# Reading the surface of YgiN with a nanobody

A phenylalanine sits on a strand near the end of the quinol monooxygenase YgiN, with prolines and acidic residues close by and helices alongside. This mixed patch is our target site, and the binder is a nanobody.

Target sequence: MIIDLIKFTAKTDCIDSAIRAMKTQTAQNRRDEGCLMSHVFQSGRNPAELYMLLGWENREALEKHLAAPHDAEFRADMDDKIAGPPEFFDWTQLV

Starting nanobody: EVQLVESGGGLVQPGGSLRLSCVGSGRTYRSYSLGWYRQAPGQEPEFLARINYFGKATYADSVKGRFTISRDLAKSTVYLQMDYLKPEDTAVYYCNAYNAITGDEAWGQGTQVTVSS

Predicted starting complex, target first:
């Protein structure tokens, strides 16, 4: 399984709209071929810090997702809600 | 770390077009904004265009309307479509990656573009 963890820091006045956009993307991700999990988390310490956790069967599934129109639409929707660039984490699943 | 490889340079007549490609690699590649610069002999490097993760592009005034930057996240590739080329566009063209969170920066080796009548 390929793990893709992404941190978005929302603008203070955009937290709720960012969460709604991420919830919509999560539902669309779960319909993508080879999507094993798609979850959204909010930091308990900083409500503007939002995380998307994705699991893909293989790299081909991830690449199809990155090319999907709904992913491009999600990126366009998030642009004006996020304070800076997203952070991508390089994680290896151990168990 | 990100590595970049440019291609698509060459010789073209004035008024012609070229499409440059820059293939990126690295596990955090998507965090970087990608840009194009050029440098003619004896001159300072010139910014041309930049595109971020969200697909937002910024252009230098000197190329606005003639050059178009685009990015394919699935292929880890950024493109520079150059139209209506002039002799003044003759330079080595460089791909650049910049991570605003870490400050990390990477450059490609460059590709020569020559516009000659």
């Amino acid at each position: 399984m390929i793990i893709d963890l992404i941190k978005f820091t929302a603008k203070t006045d955009c937290i709720d709209s960012a969460i709604r956009a991420m919830k919509t993307q999560t539902a669309q991700n779960r319909r993508d071929e080879g999507c094993l999990m798609s979850h959204v988390f909010q930091s308990g310490r900083n409500p503007a810090e939002l995380y998307m956790l994705l699991g893909w069967e293989n790299r081909e599934a991830l690449e199809k997702h990155l090319a999907a129109p709904h992913d491009a639409e999600f990126r366009a929707d998030m642009d004006d809600k996020i304070a800076g660039p997203p952070e991508f984490f390089d994680w290896t699943q151990l168990v | 770390e990100v590595q970049l490889v440019e291609s698509g340079g060459g010789l073209v007549q004035p008024g012609g077009s070229l499409r440059l490609s820059c293939v990126g690699s690295g596990r955090t590649y998507r965090s970087y904004s990608l840009g194009w610069y050029r440098q003619a002999p004896g001159q300072e490097p010139e910014f041309l265009a930049r595109i971020n993760y969200f697909g937002k592009a910024t252009y230098a005034d000197s190329v606005k309307g003639r050059f178009t930057i685009s990015r394919d996240l699935a292929k880890s590739t950024v493109y520079l479509q150059m139209d209506y080329l002039k002799p003044e566009d003759t330079a080595v063209y460089y791909c650049n990656a910049y991570n605003a969170i870490t400050g990390d920066e990477a450059w490609g080796q460059g590709t020569q573009v020559t516009v000659s009548s």

Numbering runs sequentially along each chain and follows no antibody scheme. Nothing here is measured in a lab: the structures and the effect of every substitution are computed predictions.

That phenylalanine is the target's Phe88, which the binder approaches with its CDR1 and CDR2 loops, while CDR3 lies against the target's Pro85 and Glu87. Each round starts from the best design so far, and substitutions carry forward only if they improve on it.

## The loops around the target's Phe88

Round 1. The binder's Arg27 and Arg30 form salt bridges with the target's Asp90 and Asp4, and its Tyr53 rests against the target's Arg75, Pro86 and Phe88. What happens with Arg27Lys, Arg30Asp and Tyr53Met together?

Prediction: The modelled interaction gets far weaker, and the binder has no reliable placement. An aspartate facing Asp4 may be repelled, and the lost ring may matter, but these effects cannot be separated.

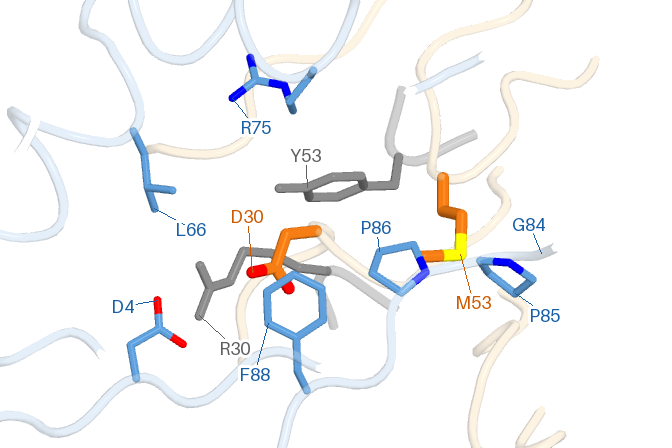
Tyr53Met and Arg30Asp overlaid on the earlier pose near target Asp4, Arg75 and Phe88, with old side chains gray, new ones orange and target residues blue. These views use one predicted model apiece and draw its polar contacts as dashes; only those that persist from model to model count as bonds in the text.

Round 2. The binder's Thr28 only grazes the target's Phe88. What does Thr28Ile do?

Prediction: It makes the modelled interaction much weaker, leaving the pose uncertain. Isoleucine may fit this part of the loop poorly, though so slight an original contact does not explain the loss.

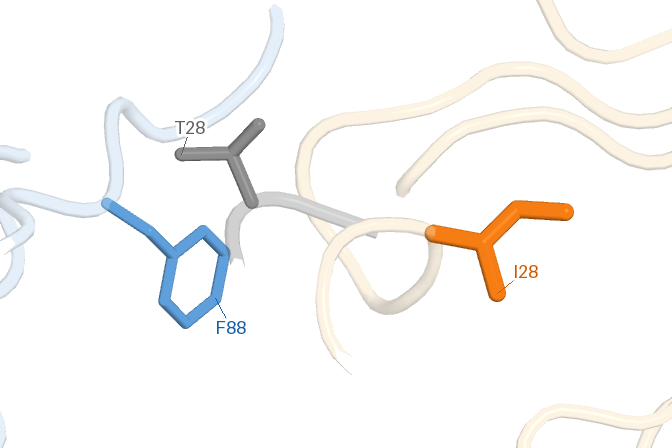
Thr28Ile overlaid on the earlier pose beside target Phe88.

Round 3. Tyr53Ser keeps a hydroxyl on the binder but removes the ring that meets the target's Arg75, Pro86 and Phe88. How does the design respond?

Prediction: A far weaker modelled interaction follows, with no trustworthy pose. Serine is probably too short to cover the surface that the ring covers.

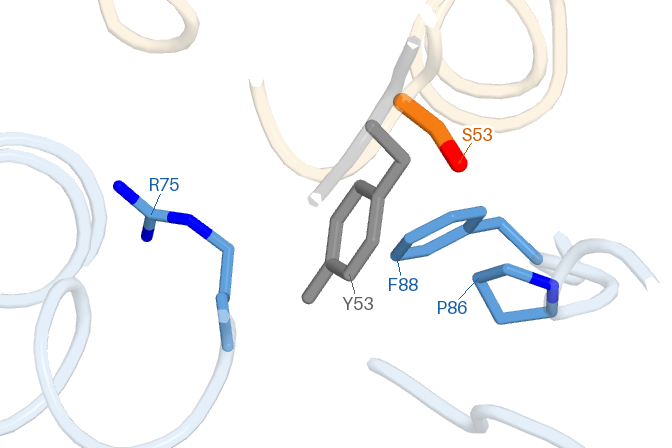
Tyr53Ser with target Arg75, Pro86 and Phe88.

Round 4. Next door, the binder's Asn52 just brushes the target's Asp79. What comes of Asn52Tyr?

Prediction: The modelled interaction weakens sharply, and no clear arrangement emerges. A bulky ring here may crowd CDR2 and displace its neighbours.

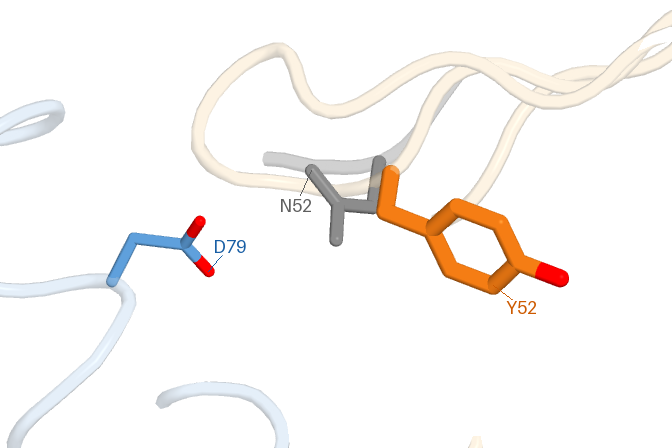
Asn52Tyr overlaid on the earlier pose near target Asp79.

## CDR1 and the stretch leading to the target's Asp90

Round 5. The binder's Arg27 pairs its charge with the target's Asp90. Where does Arg27His take us?

Prediction: To a weaker modelled interaction, without a dependable pose. Histidine is shorter and mostly neutral, but this round cannot tell us whether charge, shape or an effect on the loop is responsible.

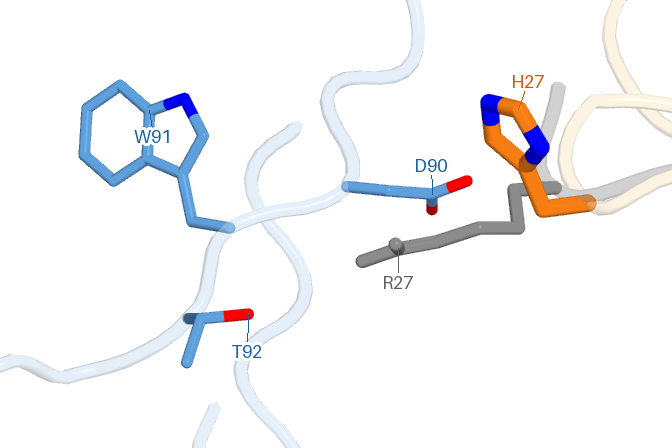
Arg27His with target Asp90, Trp91 and Thr92.

Round 6. Besides Arg27's salt bridge, the binder has a hydrogen bond from Ser31 to the target's Phe88 backbone, and its Phe54 lies among the target's Arg75, Met78, Asp79, Ile82 and Pro86. What if Arg27Leu, Ser31Tyr and Phe54Tyr are combined?

Prediction: The modelled interaction becomes much weaker, and new contacts cannot be read with confidence. A tyrosine at 31 could crowd the target's strand, but no single substitution can be blamed.

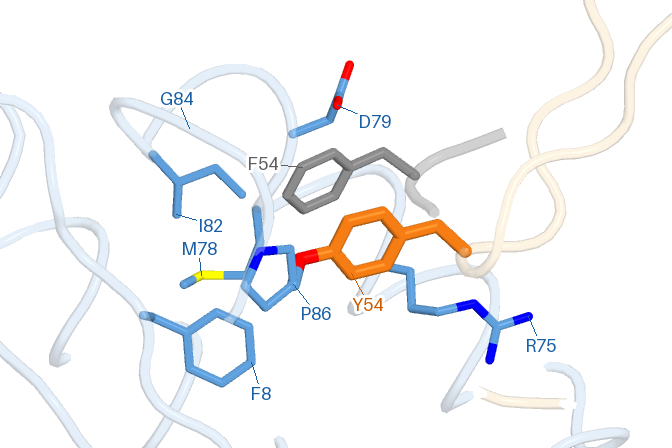
Phe54Tyr with target Arg75, Met78, Asp79, Ile82 and Pro86.

Round 7. Arg27Ile replaces the binder's partner for the target's Asp90 with a branched hydrocarbon. What would you expect?

Prediction: The modelled interaction stays about the same, so Arg27 remains. Ile27 makes no lasting contact with the target. Elsewhere, the binder's Thr28 and Ser31 settle against the target's Phe88, while Ser31's hydrogen bond and some other packing disappear. The salt bridge seems dispensable in this variant, perhaps because the new packing compensates.

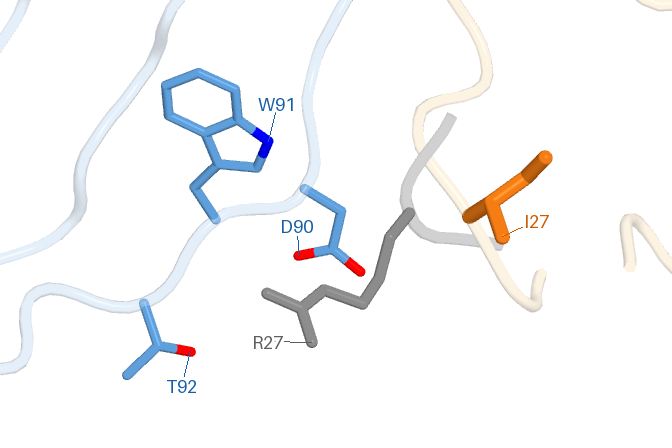
Arg27Ile with target Asp90, Trp91 and Thr92.

Round 8. The binder's Ser31 hydrogen-bonds to the backbone of the target's Phe88. What follows when Ser31Gly removes its side chain?

Prediction: The modelled interaction gets stronger, and Ser31Gly carries forward. Gly31 only skims the target's Pro86 and Phe88, but the binder's Thr28 now leans on Phe88. The gain comes despite lost packing from binder Phe54 to target Pro86 and from binder Ala74 to target Leu66, and despite the binder's Arg71 nearing the target's like-charged Arg75. Glycine's small size and flexibility may let CDR1 sit more comfortably.

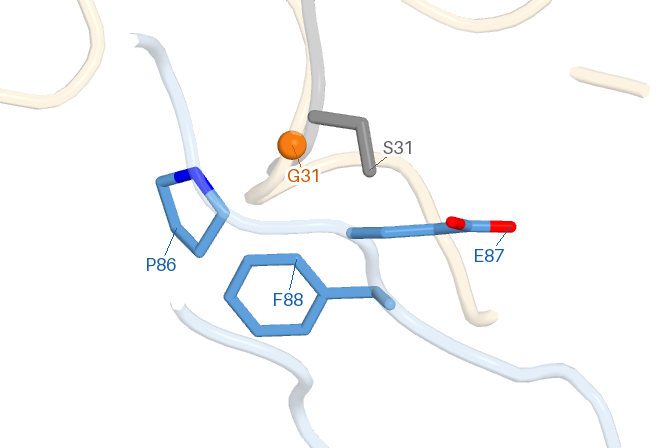
Ser31Gly with target Pro86, Glu87 and Phe88.

## The aromatic pair in CDR2

Round 9. The binder's Tyr53 still lies against the target's Arg75, Pro86 and Phe88. How does Tyr53Arg fare?

Prediction: The modelled interaction is far weaker, and the pose is unresolved. Arginine has reach, but it lacks the aromatic ring and probably brings positive charge close to Arg75.

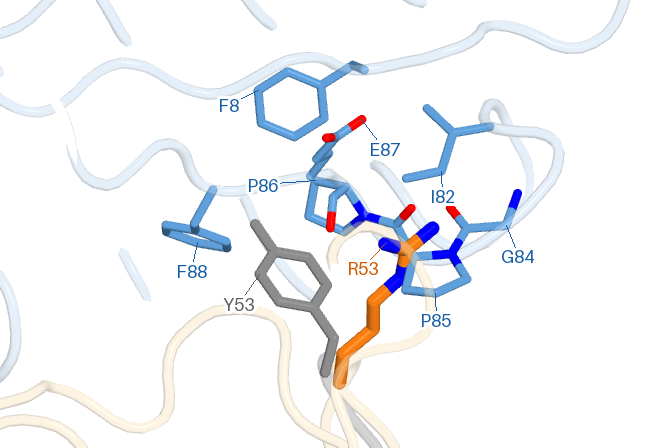
Tyr53Arg overlaid on the earlier pose near target Phe8, Pro86 and Phe88.

Round 10. And what of Tyr53Thr, which offers those same target residues a small, branched side chain?

Prediction: Again the modelled interaction weakens greatly, with no settled placement. Taken with serine and arginine, this suggests that the spot favors a broad aromatic face.

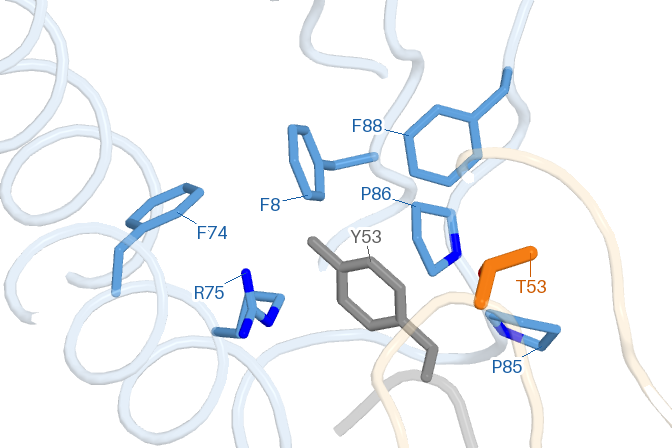
Tyr53Thr with target Arg75, Pro86 and Phe88.

Round 11. In the best design so far, the binder's Phe54 contacts the target's Met78, Asp79 and Ile82. What does Phe54Arg make of this partly acidic, partly greasy patch?

Prediction: A much weaker modelled interaction results, with no credible pose. Any attraction to Asp79 is apparently outweighed by the cost of trading a ring for a charge beside Met78 and Ile82.

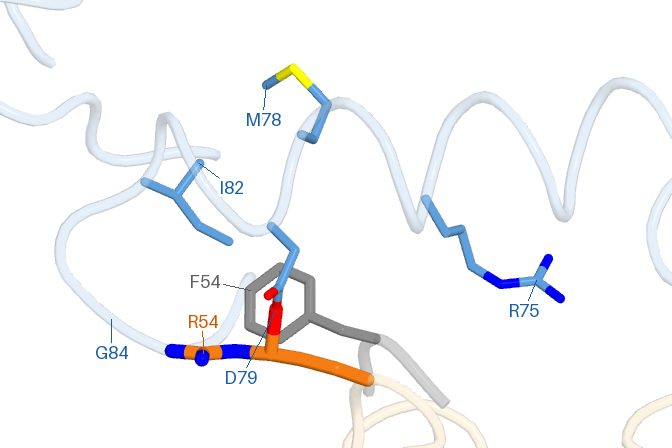
Phe54Arg with target Arg75, Met78, Asp79 and Ile82.

Round 12. Phe54Leu presents the same patch with a smaller hydrophobic side chain. Which way does it go?

Prediction: The modelled interaction gets far weaker, and the binder's position is uncertain. Hydrophobicity alone seems insufficient, so the ring's size and flatness probably matter.

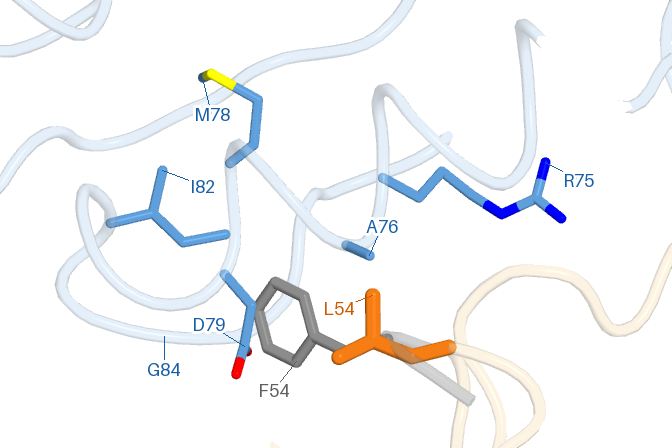
Phe54Leu with target Arg75, Met78, Asp79 and Ile82.

## Across CDR1 and CDR2

Round 13. The binder's Arg27 now pairs with the target's Asp90 and hydrogen-bonds to its Trp91 backbone. Binder Thr28 touches target Phe88 and Asp90, while binder Asn52 has no persistent contact. What do Arg27Lys, Thr28Phe and Asn52Thr do together?

Prediction: They strengthen the modelled interaction, and all three are kept. Lys27 retains the salt bridge, Phe28 spreads over the target's Phe88, Phe89 and Asp90, and Thr52 has no regular target partner. The binder's Phe54 regains the target's Arg75 and Pro86, its Ala100 meets target Pro85, and its Arg71 is no longer close to Arg75. The new ring is a tempting explanation, but the credit belongs to the set.

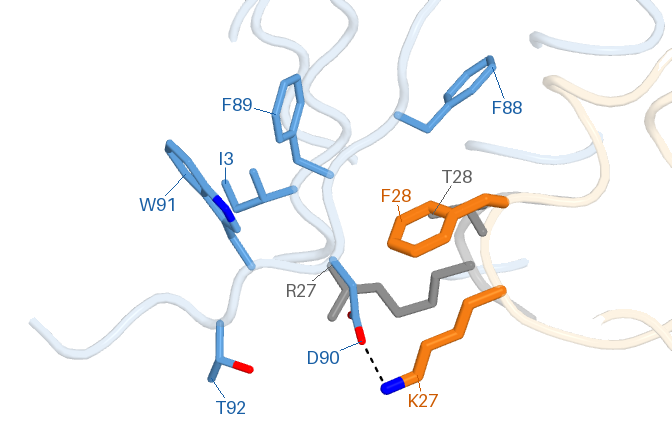
Thr28Phe and Arg27Lys with target Phe88, Phe89, Asp90 and Trp91.

Round 14. The binder's Phe54 again nestles among the target's Arg75, Met78, Asp79, Ile82 and Pro86. What does Phe54Tyr do on its own?

Prediction: The modelled interaction is essentially unchanged, and Phe54 stays. Tyrosine keeps those contacts, touches the target's Phe8 and hydrogen-bonds to its Gly84 backbone. That bond may only repay the cost of stripping water from the hydroxyl.

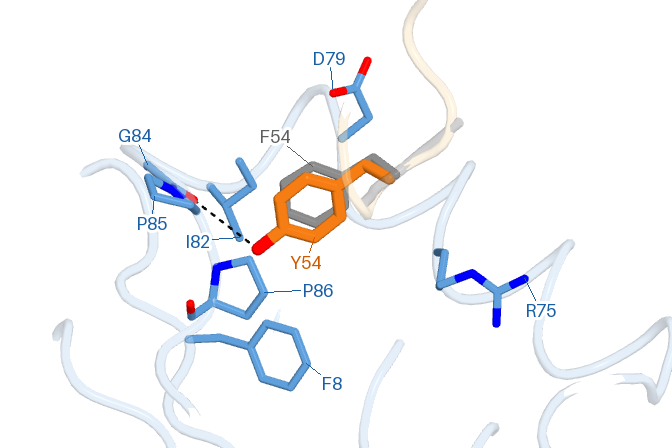
Phe54Tyr with target Phe8, Arg75, Ile82 and Gly84.

Round 15. The binder's Leu34, at the end of CDR1, makes no sustained contact with the target. What is the effect of Leu34Ile?

Prediction: The modelled interaction grows stronger, and Ile34 joins the best design so far. It has no sustained target contact either, so contacts do not explain the gain. It may adjust the packing that supports the loops.

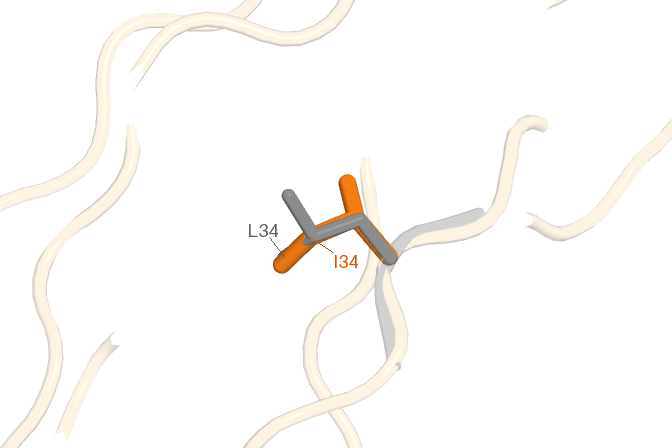
Leu34Ile, with no target residue near enough to be drawn.

Round 16. The binder's Phe28 covers target Phe88, Phe89 and Asp90, its Arg30 pairs with target Asp4 and touches Leu66 and Phe88, and its Phe54 fills the patch around target Met78 and Ile82. What about Phe28Tyr, Arg30His and Phe54Lys at once?

Prediction: The modelled interaction turns far weaker, with no reliable pose. Lysine at 54 recalls round 11, and losing the bridge to Asp4 may add to the damage, but neither effect is isolated.

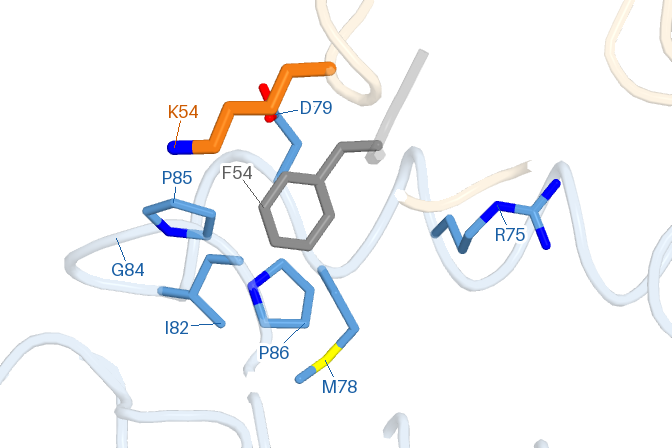
Phe54Lys with target Arg75, Met78, Asp79 and Ile82.

## Opposite the target's Phe89 and Asp90

Round 17. The binder's Lys27 holds the salt bridge to the target's Asp90. How does Lys27Leu turn out?

Prediction: Much of the modelled interaction's strength is lost, and the pose becomes doubtful. The missing charge may contribute, yet isoleucine is tolerated in round 7. The cost presumably depends on side-chain shape or on the surrounding loop, which now differs.

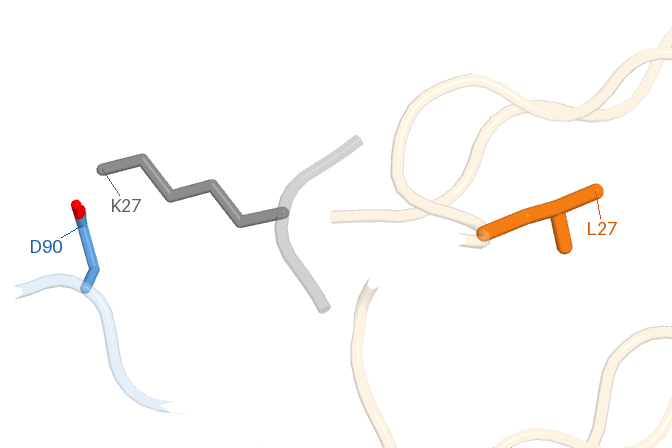
Lys27Leu overlaid on the earlier pose beside target Asp90.

Round 18. The binder's Phe28 lies across the target's Phe88, Phe89 and Asp90. What does Phe28His, with its smaller polar ring, bring?

Prediction: The modelled interaction holds roughly level, and Phe28 is retained. Histidine still touches Phe88 and Phe89, gives up Asp90 and adds a hydrogen bond to the Phe88 backbone, plausibly an even trade.

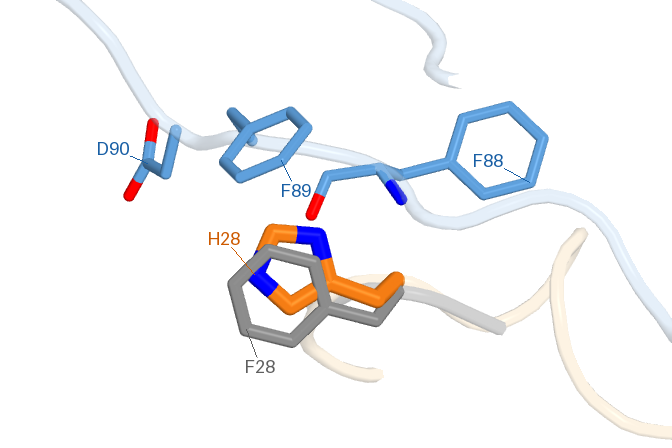
Phe28His with target Phe88, Phe89 and Asp90.

## The whole interface

The best design overall comes from round 15 and carries Arg27Lys, Thr28Phe, Ser31Gly, Leu34Ile and Asn52Thr. Its modelled interaction is far stronger than the starting design's, and its interface is predicted with confidence.

Final nanobody: EVQLVESGGGLVQPGGSLRLSCVGSGKFYRGYSIGWYRQAPGQEPEFLARITYFGKATYADSVKGRFTISRDLAKSTVYLQMDYLKPEDTAVYYCNAYNAITGDEAWGQGTQVTVSS

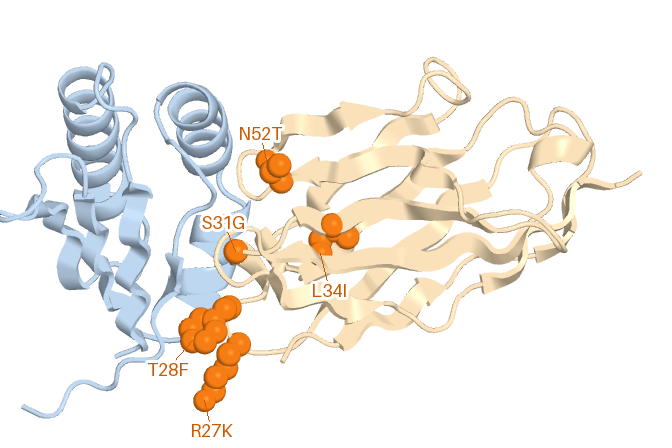
The final complex, with the target pale blue, the binder pale orange and side chains that differ from the start as orange spheres.

So what does YgiN want from a binder? The predictions favor aromatic rings at binder positions 53 and 54. Tyr53 meets the target's Phe8, Arg75, Pro86 and Phe88, while phenylalanine or tyrosine at 54 covers the patch around its Met78 and Ile82.

In CDR1, they favor glycine at 31 and isoleucine at 34, with phenylalanine or histidine at 28 against the target's Phe88 and Phe89. The binder's Lys27 and Arg30 supply positive partners for the target's Asp90 and Asp4, although the need for charge at 27 varies and Arg30 is never changed alone. Framework and CDR3 contacts complete the interface but go untested.

The predictions argue against small or charged replacements at binder position 53, leucine or a positive charge at 54, tyrosine at 52, isoleucine at 28, and histidine or leucine at 27.